# A minibinder against the NTPase of Caldanaerobacter subterraneus

Target, the NTPase from Caldanaerobacter subterraneus: MGKVNMITGDINNGKTTKLIEIFEDKNTNEIDGIVSVKVFDERTGEFIGYNLQKLSDNSKVTLCILKEKYHDNFDNFFEFGRFIFSEKAFEFAESVIKELIKEKEVISIIIDEIGELEAQGKGFANAFEMAISSNKEVYIGINPKNIVKIVNKFRITNYTIIPIVKAGK

Starting minibinder: SIVFTARQVRQLIMAAREGIEEVEASGGESEPVDRFSNSKRAETLAELRASLARLEAELRRMQ

Structure prediction before any mutation:
């Protein structure tokens, strides 16, 4: 099992920003992964949901849309918390991780974010399981409230917890 | 089942405590501390406190 680096913080505390910085600071042939990026309505500026984006080539799919803004045409979907999630996004995530596991130059895999949905065996759970089983180094975003249950569920014994320092504290 | 070192058990205790503090500081029942959450505040706190108690008991057995 490769080492799992847990970038910890609360909502809006820069976990995704930190993961992107890690990607940018390393040799780009050796690191790649998926991050969840906020989507805003271009006309109104209102938050809509998230896209899932592959870091190396910026390919992306819709991950989820706020329930009150969902009008939609996802073929397969489910509700979780505030959002309607597209099942195709998790298929995209699994496809990306399967590709990265096979690439001998890739030593590190980024998955943003691992949390409550994955603790239930949904969302990125399958992609995460494949990544940690591969001997490659893994970087995840995770809220402290989820660390114990994720460590127990995925049987993670080789990890480091990396807290984000909050500005103005 | 997984066997943790005492150091790892201490790390997990600190993570659970940090999680409790963040949930308690979030200012109410309605606001999640996590972007993809379906759990309510009270359920989250109960789960974290139970995990913390188990980890503290485990650490005592190691010492």
């Amino acid at each position: 099992m490769g080492k799992v680096n847990m970038i910890t913080g609360d909502i809006n505390n820069g976990k995704t920003t930190k993961l992107i910085e890690i990607f940018e600071d390393k040799n780009t042939n050796e690191i790649d992964g998926i991050v969840s990026v906020k989507v805003f309505d271009e006309r109104t500026g209102e938050f809509i949901g998230y896209n899932l984006q592959k870091l190396s080539d910026n390919s992306k799919v819709t991950l989820c849309i706020l329930k009150e803004k969902y009008h939609d045409n996802f073929d397969n979907f489910f509700e979780f918390g505030r959002f309607i999630f597209s099942e195709k996004a998790f298929e995209f995530a699994e496809s990306v991780i399967k590709e990265l596991i096979k690439e001998k130059e890739v030593i590190s895999i980024i998955i943003d974010e691992i949390g409550e949905l994955e603790a239930q065996g949904k969302g990125f759970a399958n992609a995460f399981e494949m990544a940690i089983s591969s001997n490659k180094e893994v970087y995840i975003g995770i809220n402290p409230k989820n660390i114990v249950k994720i460590v127990n569920k995925f049987r993670i014994t080789n990890y480091t917890i990396i807290p984000i320092v909050k500005a103005g504290k | 089942s997984i066997v943790f070192t005492a150091r790892q058990v201490r790390q997990l205790i600190m993570a659970a405590r940090e999680g409790i503090e963040e949930v308690e500081a979030s200012g109410g029942e309605s606001e999640p501390v996590d972007r993809f959450s379906n759990s309510k505040r009270a359920e989250t706190l109960a789960e974290l406190r139970a995990s913390l108690a188990r980890l503290e008991a485990e650490l005592r057995r190691m010492q």

All structures and binding outcomes described here were predicted by computation, and none was measured.

## The second helix and target K145

The first mutant, L48K, scored far below the baseline, meaning the best design so far and at this point the starting sequence. L48, in the binder's second helix, had packed against target K145. The mutant could not be placed on the target with confidence, so repulsion between the two lysines remained only a possible contributor.

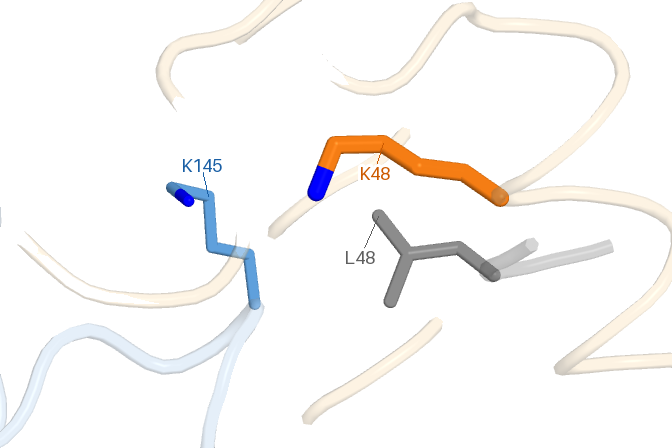
L48K laid onto the earlier pose beside target K145, with the old side chain gray, the new one orange and the target blue. Only one of the repeated predictions is pictured each time, with dashes for its possible hydrogen bonds; a bond that most other predictions lack is treated as absent in the text.

L48E also fell far below the baseline. The glutamate still lay against target K145 but formed no salt bridge with it. Since both charges fared badly, the position probably needed a nonpolar surface against the lysine's hydrocarbon stem.

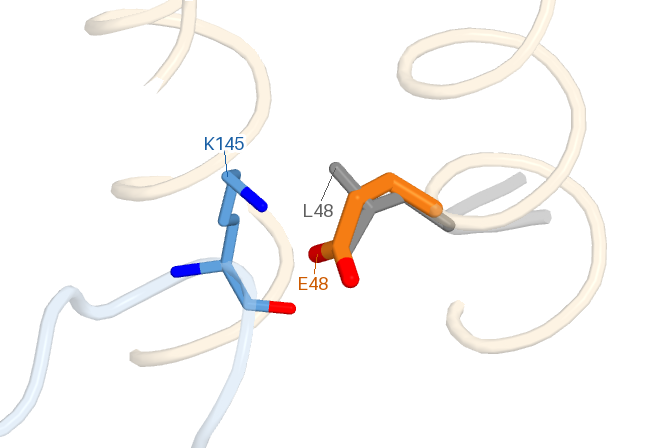
L48E beside target K145.

## The middle of the first helix

L12I scored far below the baseline. In the binder's first helix, L12 had packed on target V148, V151 and Y159; isoleucine kept V148 but traded the others for I147 and I161. Along the same helix, Q8 lost its hydrogen bond to the target, and A15 and E18 lost their packing. Branching close to the backbone may have changed how the helix sat.

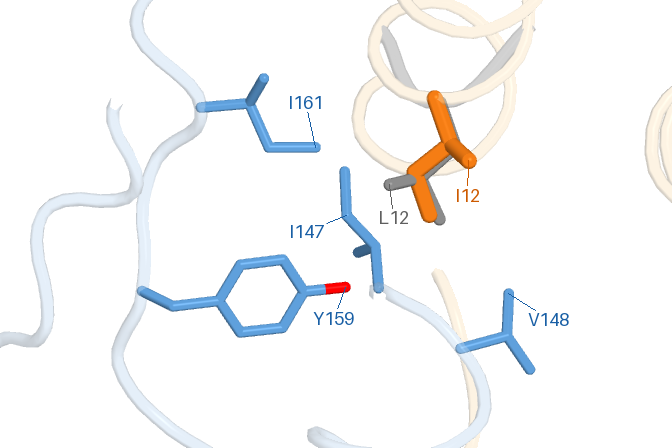
L12I with target I147, V148, Y159 and I161, the old binder laid onto the new pose.

With L12F, the design again scored far below the baseline. The ring reached target I147, V148, Y159 and I161 but gave up V151, and the same contacts of binder Q8, A15 and E18 disappeared. This hydrophobic patch seemed to demand a particular shape, which extra bulk could not supply.

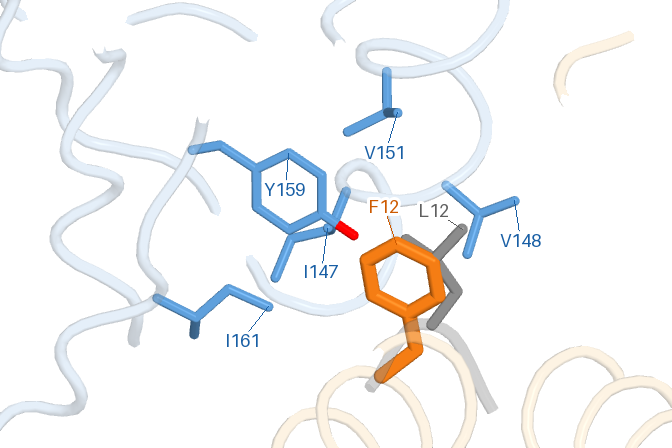
L12F among target I147, V148, V151, Y159 and I161.

A16Q scored about level with the baseline. Binder A16 had only grazed target V148, whereas glutamine packed against it. Elsewhere, the salt bridge from binder E47 to target K149 was lost. The position had room for a longer side chain, but filling it brought no net gain.

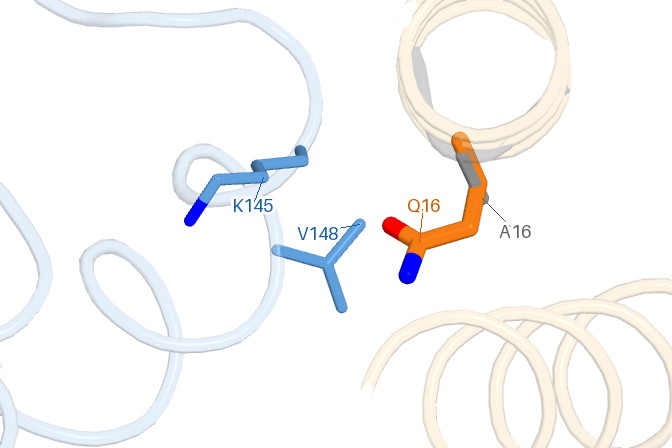
A16Q near target K145 and V148.

E18D likewise left the outcome essentially unchanged. Aspartate packed on target P144 as glutamate had, suggesting that a shorter acidic side chain sufficed at this point on the first helix.

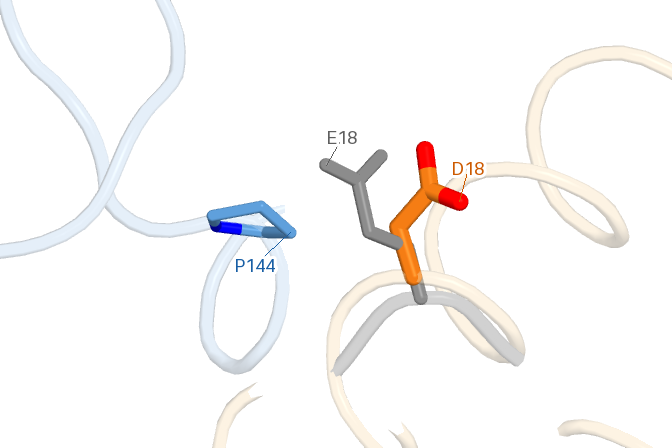
E18D against target P144.

## The long loop between the helices

F36I scored below the baseline. From the binder's long loop, F36 had nestled among target Y50, L63, C64, F83 and F85. Isoleucine made none of these contacts and only brushed K145 in a shifted pose, while binder V33 lost its hold on N143 and K145. The phenyl ring probably anchored the loop in this aromatic-rich pocket.

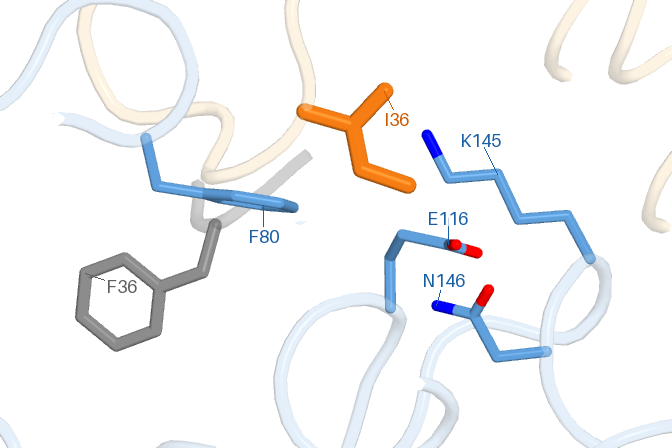
F36I with target F80, E116, K145 and N146, the old binder laid onto the new pose.

V33E came out about even with the baseline, although the pose moved. Binder V33 had packed on target K145 and made a backbone hydrogen bond to N143. Glutamate instead packed on I11, with its backbone bonded to Y50, and neighboring binder D34 lost its contacts with K145 and N146. The new arrangement apparently made up for the old without improving on it.

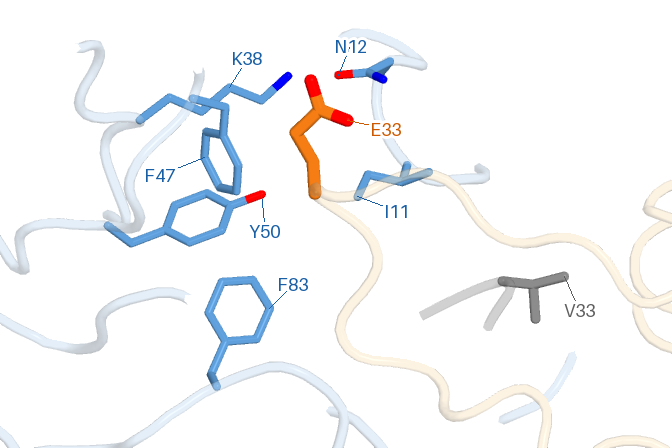
V33E near target I11, F47 and Y50, the old binder laid onto the new pose.

## The N-terminus and the first helix

For I2F, the result was much the same as the baseline. Near the binder's N-terminus, isoleucine had packed on target R155, and phenylalanine rested on N152 instead. The larger side chain merely exchanged one contact for another.

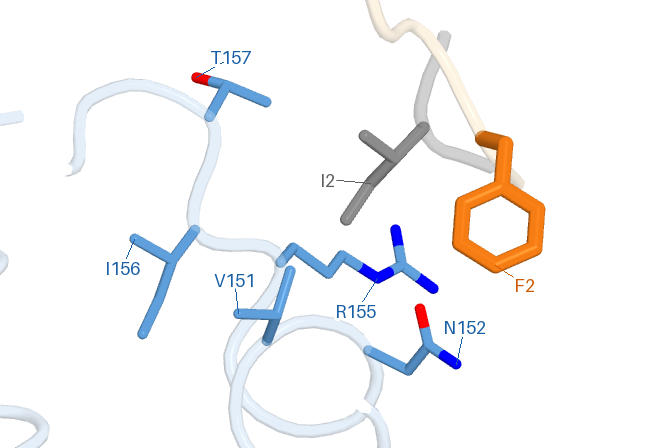
I2F near target N152 and R155.

A15G dropped far below the baseline. The methyl group of binder A15 had packed on target I147, whereas glycine made only glancing contact with I147 and P144. Losing that close fit probably mattered, and glycine's flexibility may also have destabilized the first helix.

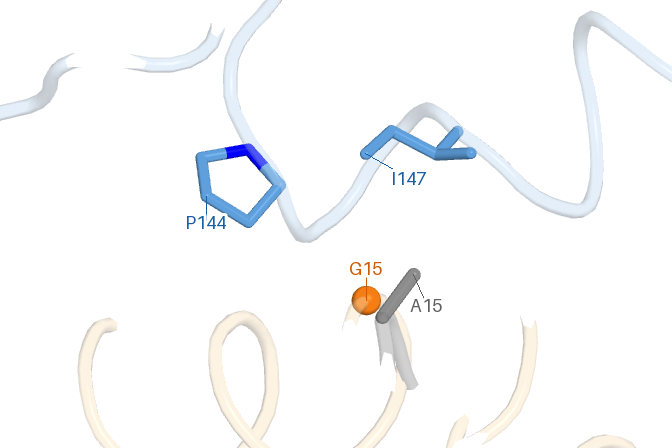
A15G facing target P144 and I147.

E22N scored above the baseline and was carried forward. Binder E22, further along the first helix, had packed on target P144 but held its negative charge close to target D10. Neutral asparagine packed on D10 itself, and binder D34 gained a contact with target N143. Relief of the repulsion between two acids was the likeliest explanation.

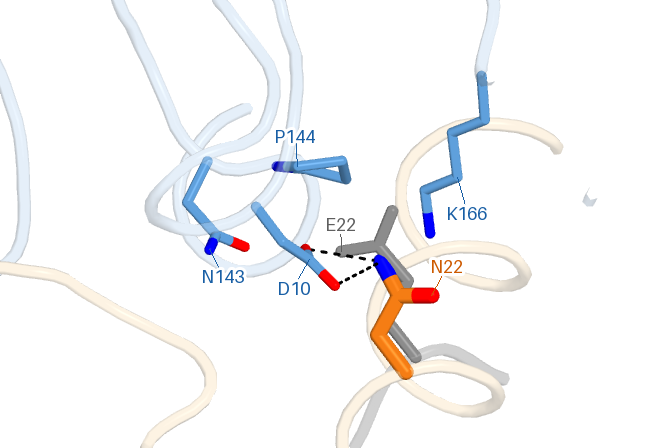
E22N near target D10, N143 and P144.

## The loop near target N143

V33L scored below the new baseline, which carried E22N. The backbone hydrogen bond at binder position 33 switched from target N143 to Y50, and leucine packed on target F47. Binder D34 lost its packing on N143 and K145. Glutamate had caused a similar rearrangement at no evident cost in the earlier background, so the contacts did not fully explain this result.

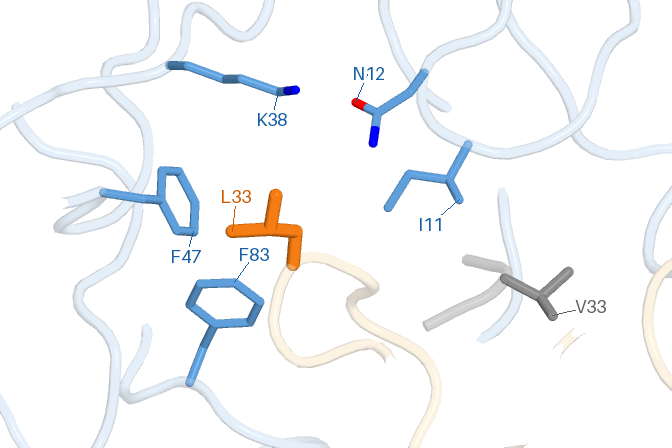
V33L near target I11, F47 and F83, the old binder laid onto the new pose.

## The helical face of the binder

Q8W scored far below the baseline. Early in the binder's first helix, Q8 had hydrogen-bonded to the backbone of target T157 and had both packing and a backbone hydrogen bond with Y159. Tryptophan kept only a faint touch on Y159. A slender, polar side chain appeared to suit this exposed stretch of target backbone better than a bulky ring.

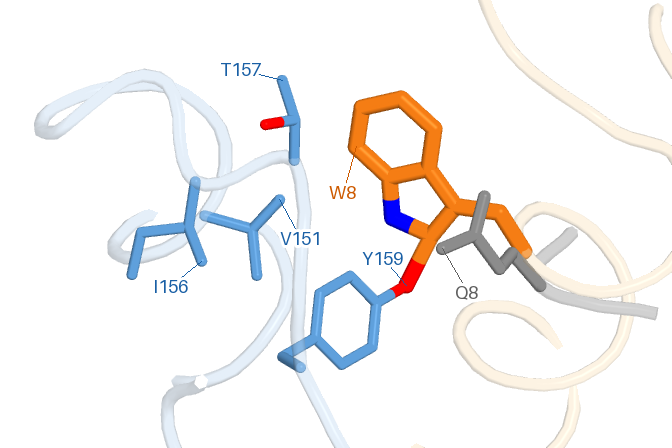
Q8W near target T157 and Y159.

E18R, too, ended far below the baseline. Binder E18 had packed on target P144, but arginine found no stable partner. Given that aspartate was tolerated, the added length or the positive charge may have been responsible, on a target surface that already carried several lysines.

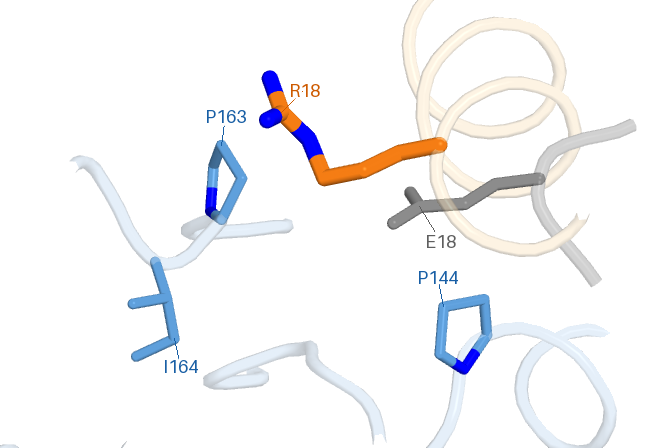
E18R near target P144, P163 and I164.

The A15K mutant scored far below the baseline. Lysine kept alanine's contact with target I147 and also reached I161, but binder D34 lost its salt bridge to target K145 and its packing on N143. A long, charged side chain probably fitted poorly against two isoleucines. Together with glycine, it pointed to a site suited to something as small and nonpolar as a methyl group.

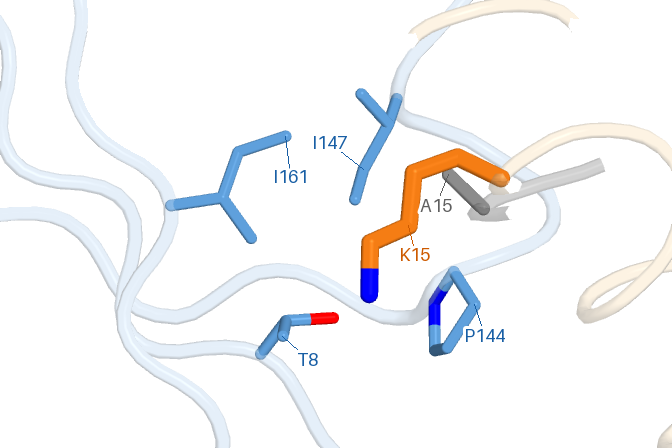
A15K beside target P144, I147 and I161.

L12S fell far below the baseline. In place of leucine's packing on target V148 and Y159, serine offered a hydrogen bond to Y159, and binder D34 and R35 lost polar contacts in the loop. That bond evidently could not replace the nonpolar surface. Smaller, larger and differently branched side chains had all fared poorly, implying a close match to leucine's shape.

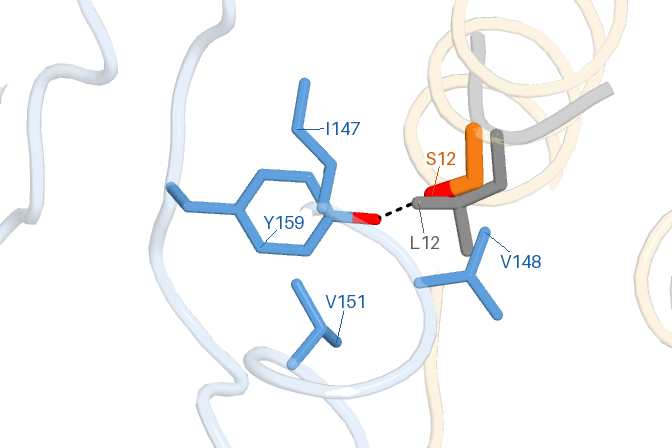
L12S facing target I147, V148, V151 and Y159.

L48A also scored far below the baseline. Alanine lost leucine's packing on target K145 and made no lasting contact of its own. Read with the charged substitutions, this suggested that position 48 needed both size and nonpolar character, perhaps to support the binder's own fold as well as the interface.

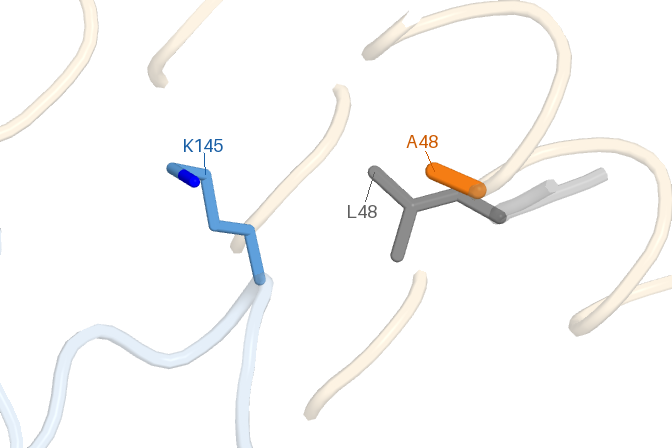
L48A beside target K145.

## The N-terminus and the long loop

I2P scored above the baseline and was kept alongside E22N. Binder I2 had been packing on target R155 and T157, and proline retained only R155. Binder Q8 also lost its backbone hydrogen bond to target Y159, and binder D34 its salt bridge to K145, so the contacts did not account for the gain. Proline's ring may have helped by stiffening the end of the chain.

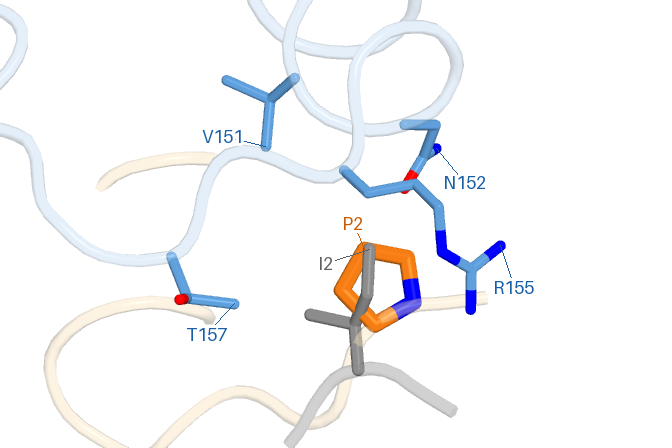
I2P near target R155 and T157.

N38A scored below the baseline, now carrying I2P+E22N. In the long loop, binder N38 had packed on target F80 and G81. Alanine kept F80 and the backbone hydrogen bond to E116 but lost G81, while binder D34 lost its hydrogen bonds to target N143 and N146. Asparagine may have helped to hold the loop's shape.

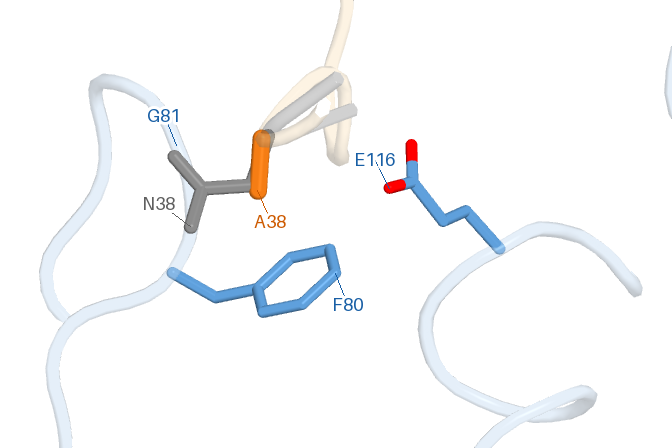
N38A beside target F80, G81 and E116.

## What the target wants from a binder

The best design carried I2P+E22N. It scored far above the starting sequence, and its interface was predicted with confidence.

Final minibinder: SPVFTARQVRQLIMAAREGIENVEASGGESEPVDRFSNSKRAETLAELRASLARLEAELRRMQ

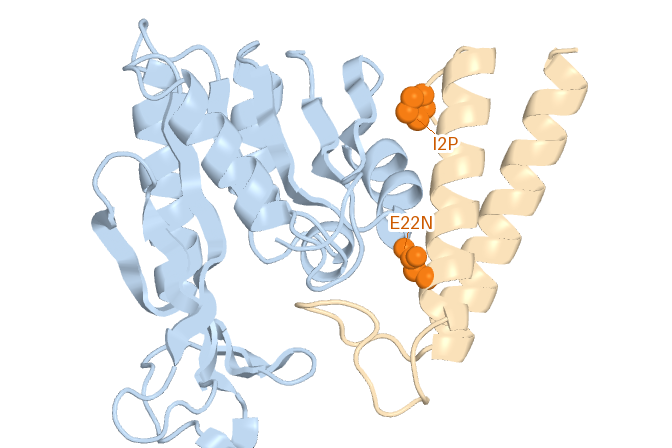
The final complex, with the target pale blue, the binder pale orange and the side chains changed by I2P+E22N as orange spheres.

On the binder's helices, the predictions favored closely fitted nonpolar side chains: leucine at 12 against target V148, alanine at 15 against I147, and leucine at 48 against K145. They also favored glutamine at 8 for hydrogen bonding to the backbone of target T157, either acid at 18 beside P144, and neutral asparagine at 22 next to D10. Proline was preferred at position 2, while position 16 tolerated a longer side chain.

In the binder's long loop, the predictions favored phenylalanine at 36 in the pocket formed by target Y50, L63, C64, F83 and F85, and asparagine at 38 against F80 and G81. Binder R35 formed salt bridges with target D112 and E113, and binder S37 and S39 hydrogen-bonded to E116, though none of these three was varied.

The predictions disfavored an acid facing target D10, a charge at binder position 15 or 48, arginine at 18, tryptophan at 8, leucine at 33, and the loss of the ring at 36. Above all, they favored keeping the fit at 12, 15 and 48, where every substitution tried scored far below the baseline, even those that touched more of the target.